A binder at this site has to meet two kinds of chemistry side by side: helices bearing charged and polar side chains, and loops rich in proline, alanine and glycine that offer mainly small nonpolar surfaces and bare backbone. The target is the ATP-dependent sacrificial sulfur transferase LarE from Geobacteraceae, possibly just one domain of it, and the binder is a nanobody. All structures and outcomes here are computed, with each mutant judged on its predicted interface and none on an experiment.

Target sequence: MLCSPAYQHLQLLLQERAPLAVAFSGGVDSTLLLKVASDTLGSNCCAVTVDAPYHFRQELADAARFAKQLGVRHLIIPFDPHAVPGLLHNPPNRCYLCKKALLSLCLTTLASCSRSLAPGPWTLADGSTLDDQTAHRPGRKALQELEVRSLLAEAGFTKAAIRTLSKELGLATWDKPAQSCLLTRFPHEYPVTPLELERVERSEAALKQLGFTLVRVRSLGNLARIETDNGERARALLPAIEAACRTAGFEQIELDPVGYRCGSMDQN

Starting nanobody: QVQLVESGGGLVQAGGSLRLSCAASGFTVSKRKMAWYRQAPGKEREWVAAIYRGGSEKKYADSVKGRFTISRDNAKNTVYLQMNSLKPEDTAVYYCYVPLYRNYWGQGTQVTVSA

Predicted structure:
């Protein structure tokens, strides 16, 4: 319902903070924010996406497609993670280090590109929800330090409200599952290489082609541990799963008996 | 219908002061970011100052910090730019600006600071 108090509040917040850049991942939250920002602000909004090697290639392609469909200016900024010492060793605070580096790059880019955009100064907003602010989120400190606005949360949007409104607005993302970055597939303190990132990405892509909607390939050296919300189907398709992961470069494959768990690689 | 009308420009000697006004209609200034820009002859339009919802958050370009003050009067739906210690390089047309669905600009008011 476009007449809800939360929707009207979001529009007022957007107008107050124009011109507005959305840190845009192509996920359900940031796509809704971008859609409402575009409808409310016209040319006084843009999308900003940082392209890191540990982001999924399909997610970046989806983000570009969604921004084009919405008719919103889209800045894609390459990021070299070696510019942040230790990030690729997957430290326990990687979410903070990553978020701070990526958002800082967005802010710097907006400042340097103002001639081709609406007159500044620009506000940067992310897609954090009210639910995210009530949960423990390691990257939230970076948002606070950089004064990035979480306008969906400020307007009181829950994840459920976001999906409902996204469906009403005809956004293809309304039922899209959350996708975390490739670094979450590795243990903390493990020095991640580009080849290992590609191996995980290829494996997950192949498993999605087998019909798995929520699947994670956890990389433990030469072992691929498969987490999915459909354990019975995974057992039935185990030979195909093993073949796909071996083709991607793993030597051993196992199904996690518990199934998909958010943060399963977060070990003290 | 959104409209911005600037006034208060004129000729002033270096070191002098002027107060610019931007009368707004078609929206409420206290609920929006409002800004002043200026454009000197042969140069690109540049940002000068901004005031945000609530009025306590204000920002200034480095070139005018400590000399210019942005403010507003909600009852008159008007934004002001108090310009003190004016310099010849402050000579420009000054524009009021609000970024709504479209960019809205006033007609501009000329400020000329003589040496």
């Amino acid at each position: 319902m476009l007449c809800s108090p939360a929707y009207q509040h979001l529009q007022l917040l957007l107008q107050e903070r124009a011109p507005l850049a959305v840190a845009f991942s192509g996920g359900v939250d940031s796509t809704l924010l971008l859609k409402v920002a575009s409808d409310t602000l016209g040319s006084n909004c843009c999308a900003v996406t940082v392209d890191a090697p540990y982001h999924f290639r399909q997610e970046l392609a989806d983000a570009a497609r969604f921004a084009k469909q919405l008719g919103v200016r889209h800045l894609i900024i390459p990021f070299d993670p070696h510019a942040v010492p230790g990030l690729l060793h997957n430290p326990p605070n990687r979410c903070y280090l990553c978020k701070k580096a990526l958002l800082s790059l967005c802010l710097t880019t907006l400042a340097s590109c103002s001639r081709s955009l609406a007159p500044g100064p620009w506000t940067l907003a992310d897609g954090s929800t009210l639910d995210d602010q009530t949960a423990h989120r390691p990257g939230r400190k970076a948002l606070q330090e950089l004064e990035v606005r979480s306008l969906l949360a400020e307007a009181g949007f829950t994840k459920a409200a976001i999906r409902t409104l996204s469906k009403e607005l005809g956004l293809a993302t309304w039922d899209k599952p959350a996708q975390s970055c490739l670094l979450t597939r590795f243990p903390h303190e493990y020095p991640v290489t580009p080849l290992e990132l590609e191996r995980v990405e290829r494996s997950e892509a192949a498993l999605k082609q087998l019909g798995f909607t929520l699947v994670r390939v956890r990389s433990l050296g030469n072992l691929a541990r498969i987490e999915t919300d459909n354990g019975e189907r995974a057992r039935a398709l185990l030979p195909a799963i093993e073949a796909a992961c071996r083709t991607a470069g793993f030597e051993q494959i196992e199904l996690d008996p518990v199934g998909y768990r958010c943060g399963s690689m977060d070990q003290n | 219908q959104v409209q911005l009308v600037e006034s208060g420009g004129g000729l002033v000697q270096a070191g002098g002061s002027l107060r610019l006004s931007c009368a707004a209609s078609g929206f409420t200034v206290s609920k929006r970011k409002m800004a002043w820009y200026r454009q000197a002859p042969g140069k690109e339009r540049e940002w000068v100052a901004a005031i945000y919802r609530g009025g306590s958050e204000k920002k200034y370009a480095d070139s005018v910090k400590g000399r210019f003050t942005i403010s507003r009067d909600n009852a008159k739906n008007t934004v002001y730019l108090q310009m003190n210690s004016l310099k010849p390089e402050d000579t420009a047309v000054y524009y009021c600006y609000v970024p709504l669905y479209r960019n809205y600009w006033g007609q501009g008011t000329q400020v000329t600071v003589s040496a």

Residues are numbered sequentially along each chain, not by an antibody scheme. At the start, the nanobody's CDR1 contacts the target's Gln15, and CDR2 meets its Glu16 and Arg17. CDR3 runs past the target's Ala18, Pro19, Leu41, Gly42 and Asn44, while framework aromatics cover its loop from Pro119 to Pro121.

The first mutant combines two CDR3 swaps, L100G and Y101R. Leu100 hydrogen-bonds through its backbone to the target's Asn44, and Tyr101 rests against the target's Leu41 and Gly42. Computed binding goes up, and both swaps are kept. Gly100 preserves the backbone bond, while Arg101 retains the packing and adds a hydrogen bond to the backbone of the target's Asp39. Elsewhere, the binder's Arg32 and Lys33 lose hydrogen bonds and its Pro99 leaves the target's Pro19. Arginine's long stem and polar tip plausibly suit this helix end, but the comparison cannot divide the credit between the swaps.

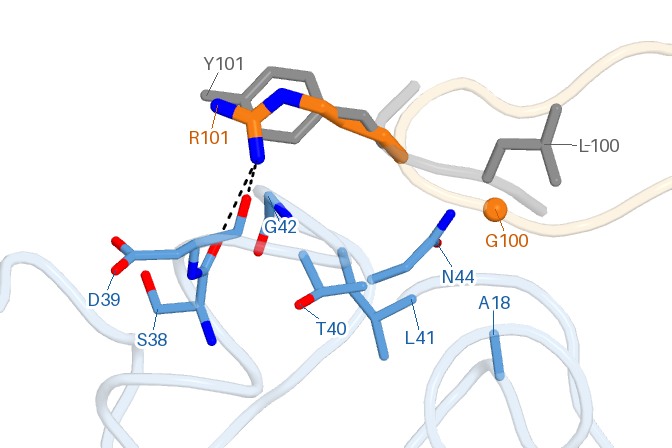
Y101R and L100G near the target's Asp39, Leu41, Gly42 and Asn44, with old side chains in gray, new ones in orange and target residues in blue. These views use one predicted model apiece and draw its polar contacts as dashes; the text counts only contacts that most of the models share.

Next comes P99I in CDR3, where the proline now touches only the target's Ala18. The mutant ranks higher and becomes the best design so far. Ile99 reaches the target's Ala18, Pro19 and Asn44, although the framework's Glu44 loses contact with the target's Arg115. A branched hydrophobic side chain probably fills this spot more fully than the proline ring.

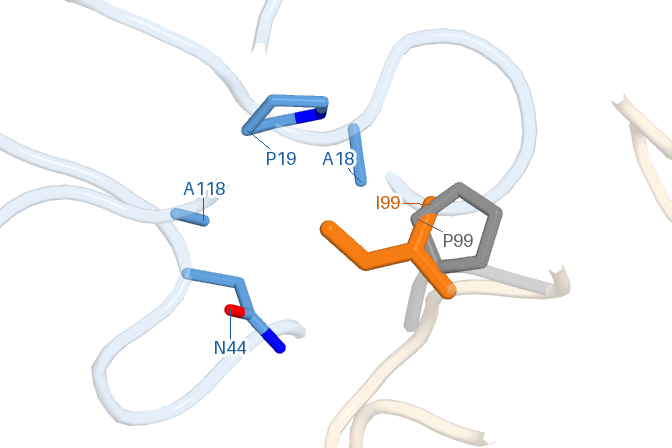
P99I with the target's Ala18, Pro19, Asn44 and Ala118.

Y97K replaces a CDR3 tyrosine that lies against the target's Pro119. Predicted affinity decreases sharply, so the tyrosine stays. Lys97 only grazes the proline, and the binder's Lys59 moves from the target's Arg17 to a salt bridge with its Glu147, suggesting a shifted pose. An aromatic face is likely a better partner for a proline ring than a flexible, charged chain.

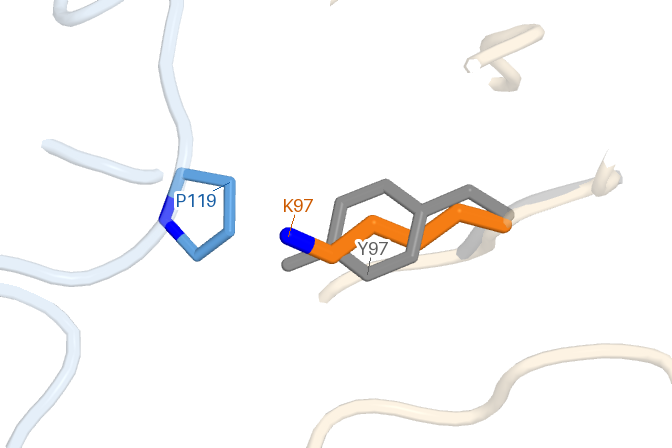
Y97K beside the target's Pro119.

G100L puts leucine back in place of the glycine whose backbone bonds to the target's Asn44. This mutant underperforms in silico by a wide margin and is dropped. Leu100 holds no steady contact, and the binder's Tyr97 no longer packs against the target's Pro119. Leucine did make the backbone bond in the starting design, so the need for glycine may depend on its new neighbours, perhaps because the loop now requires more backbone freedom.

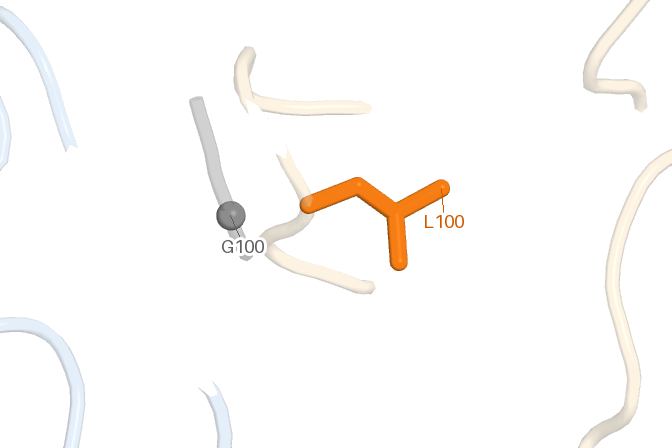
G100L, with no target residue near enough to be drawn.

In CDR2, Y52L changes a tyrosine that lies across the target's Glu16 and Arg17. Predicted binding is much weaker, and the swap is discarded. Leu52 keeps contact with Glu16 but loses Arg17, and new framework contacts with the target's Pro119 and Arg115 do not compensate. The broad ring seems needed to span both side chains.

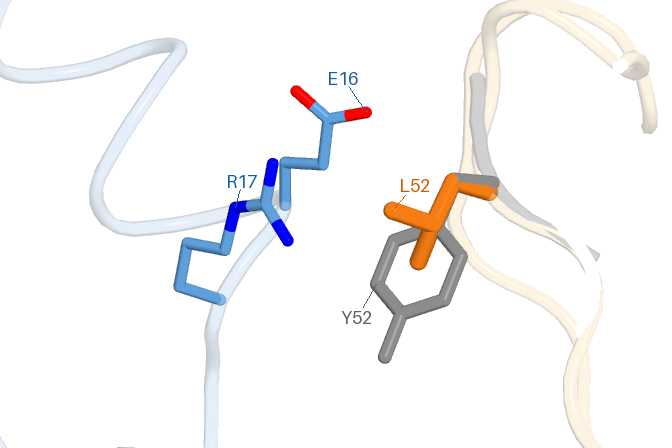
Y52L next to the target's Glu16 and Arg17.

Y52S puts a small polar residue in place of that same ring over Glu16 and Arg17. Computed binding falls steeply. The complex cannot be modelled with confidence, so there are no new contacts to read, but serine presumably keeps too little packing surface for its hydroxyl to be of help.

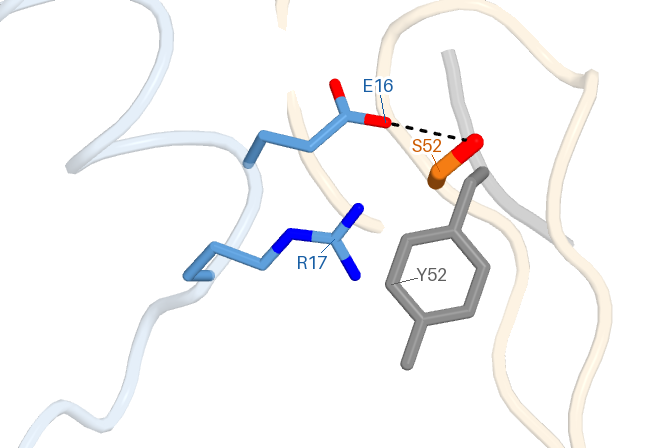
Y52S with the target's Glu16 and Arg17.

E57V removes a CDR2 glutamate that forms a salt bridge with the target's Arg17 while sitting near the like charge of its Glu16. The mutant ranks far lower, with no reliable binding geometry, and Glu57 stays. The salt bridge probably matters more than any relief from repulsion.

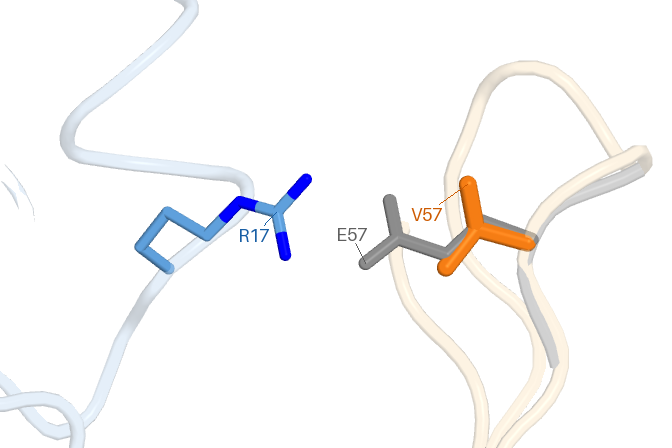
E57V, laid onto the earlier design's pose, beside the target's Arg17.

With Y52R, the tyrosine covering the target's Glu16 and Arg17 gives way to a long cation. Predicted affinity decreases greatly, and the tyrosine is again retained. The placement of this mutant is uncertain too. Arginine could in principle pair with Glu16, but it would also bring positive charge toward Arg17, and like leucine and serine it lacks an aromatic ring.

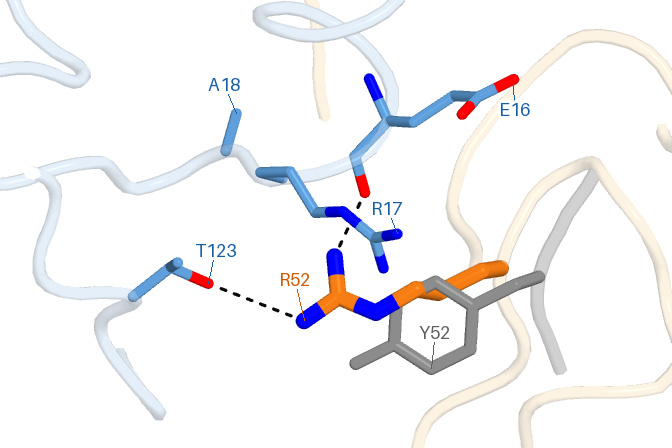
Y52R among the target's Glu16, Arg17, Ala18 and Thr123.

I99S shrinks the isoleucine that contacts the target's Ala18, Pro19 and Asn44. It underperforms the best design so far in silico and is not kept. Ser99 reaches only Ala18, as proline did, which supports the idea that this position benefits from nonpolar reach.

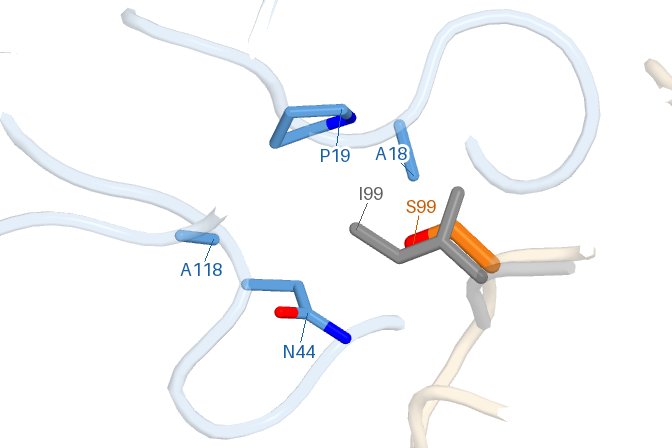
I99S with the target's Ala18, Pro19, Asn44 and Ala118.

R102Y alters a CDR3 arginine that just brushes the target's Asn44. Predicted binding is stronger, making this the best design so far. Tyr102 has equally faint contact with Asn44, so the contacts do not explain the gain.

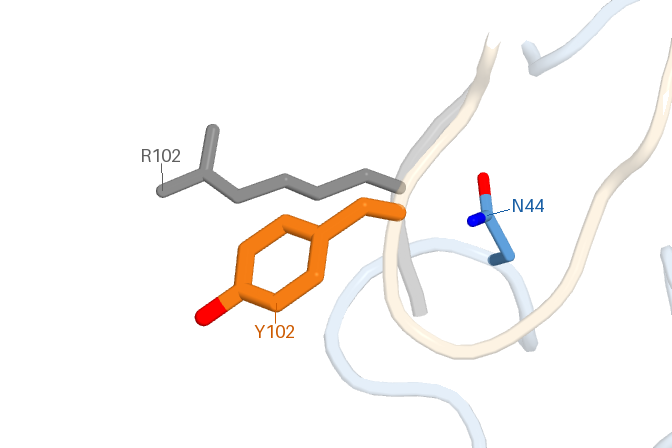
R102Y near the target's Asn44.

E57P returns to the glutamate that pairs with the target's Arg17 and lies close to its Glu16. Computed binding goes down a long way, and the swap is rejected. No dependable pose emerges. Proline may strain the backbone, but valine fared similarly, so the missing negative charge is the simpler explanation.

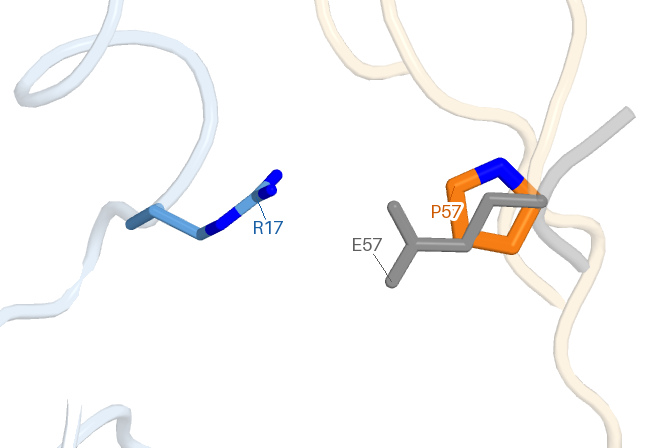
E57P beside the target's Arg17.

Another mutant pairs R32Y in CDR1 with Y97M in CDR3. Arg32 leans on the target's Gln15, and Tyr97 at this stage only skims the target's Pro119. The pair ranks lower, and neither swap is carried forward. Tyr32 and Met97 make much the same contacts as their predecessors. The binder's Tyr37 gains packing against the target's Gly120, while its Arg101 loses a backbone hydrogen bond to the target's Asn44. That loss may contribute, but neither swap can be singled out.

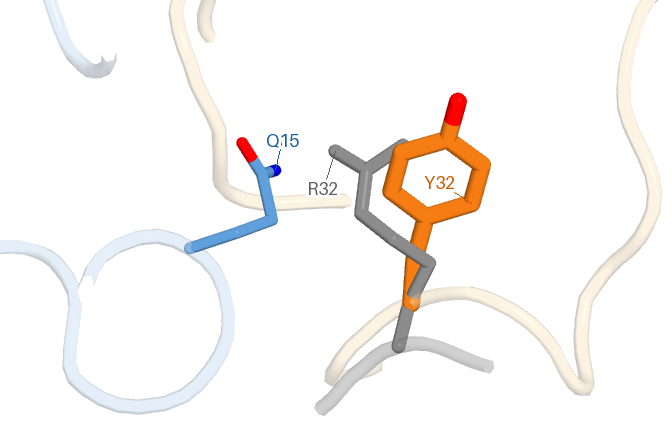
R32Y next to the target's Gln15.

S56L and I99P are also made together. Ser56 in CDR2 has no lasting target contact, whereas Ile99 sits against the target's Ala18, Pro19 and Asn44. Predicted binding is far weaker, so both are set aside. Leu56 finds no steady partner, Pro99 touches only Ala18, and the binder's Arg101 loses both its packing on the target's Gly42 and its backbone bond to Asn44. The earlier comparison of proline with isoleucine makes position 99 the likelier cause, though Leu56 is not tested alone.

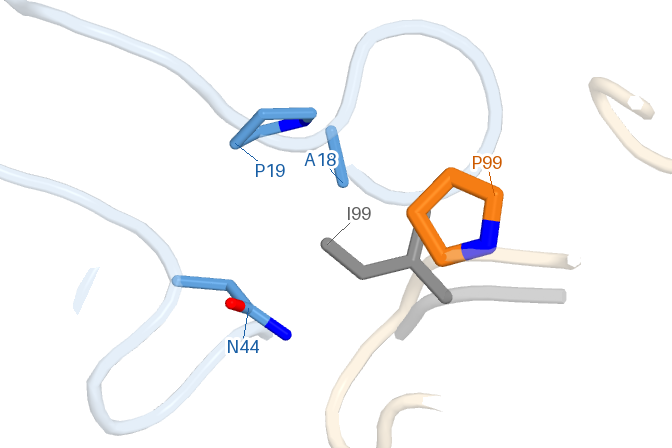
I99P with the target's Ala18, Pro19 and Asn44.

N103S shortens a CDR3 asparagine that hydrogen-bonds to the target's Asn44. Predicted affinity increases, and the swap is kept. Ser103 gives up that bond and hardly touches Asn44, so the contacts leave the improvement unexplained.

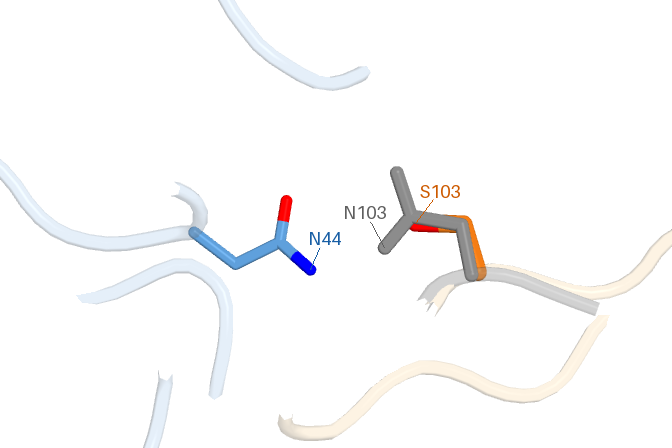
N103S near the target's Asn44.

This last mutant is the best design overall and ranks far higher than the start, with a confidently predicted interface. It carries P99I, L100G, Y101R, R102Y and N103S, all in CDR3.

Final nanobody: QVQLVESGGGLVQAGGSLRLSCAASGFTVSKRKMAWYRQAPGKEREWVAAIYRGGSEKKYADSVKGRFTISRDNAKNTVYLQMNSLKPEDTAVYYCYVIGRYSYWGQGTQVTVSA

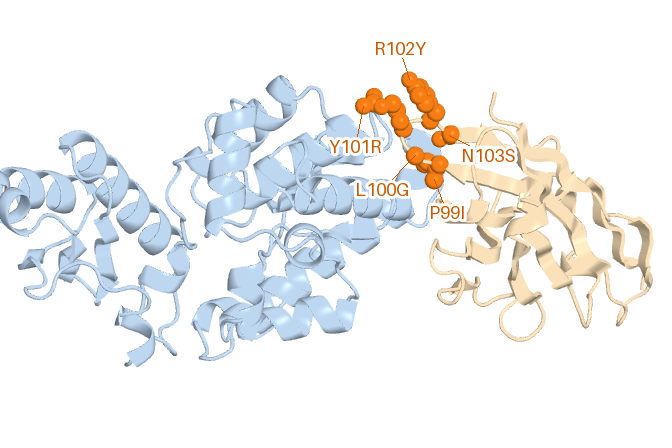
The final complex, with the target in pale blue, the binder in pale orange and the side chains that differ from the start as orange spheres.

At the target's Glu16 and Arg17, the predictions favor an aromatic ring at binder position 52 and a negative charge at 57, supplied by tyrosine and glutamate. The binder's Arg53 also forms a salt bridge with Glu16, though it is never varied. On the target's loop from Pro119 to Pro121, they favor Tyr97 over lysine, alongside the untested framework residues Tyr37, Trp47 and Trp105.

Around the target's Ala18, Pro19 and Asn44, the predictions favor a branched hydrophobic residue at binder position 99 followed by glycine at 100. Arg101 reaches the target's Asp39 backbone and Leu41, although its own contribution is not isolated. Tyr102 and Ser103 are preferred despite making little contact. The changes they count against are leucine, serine or arginine at 52, loss of the acid at 57, lysine at 97, serine or proline at 99, and leucine at 100 in the remodelled loop.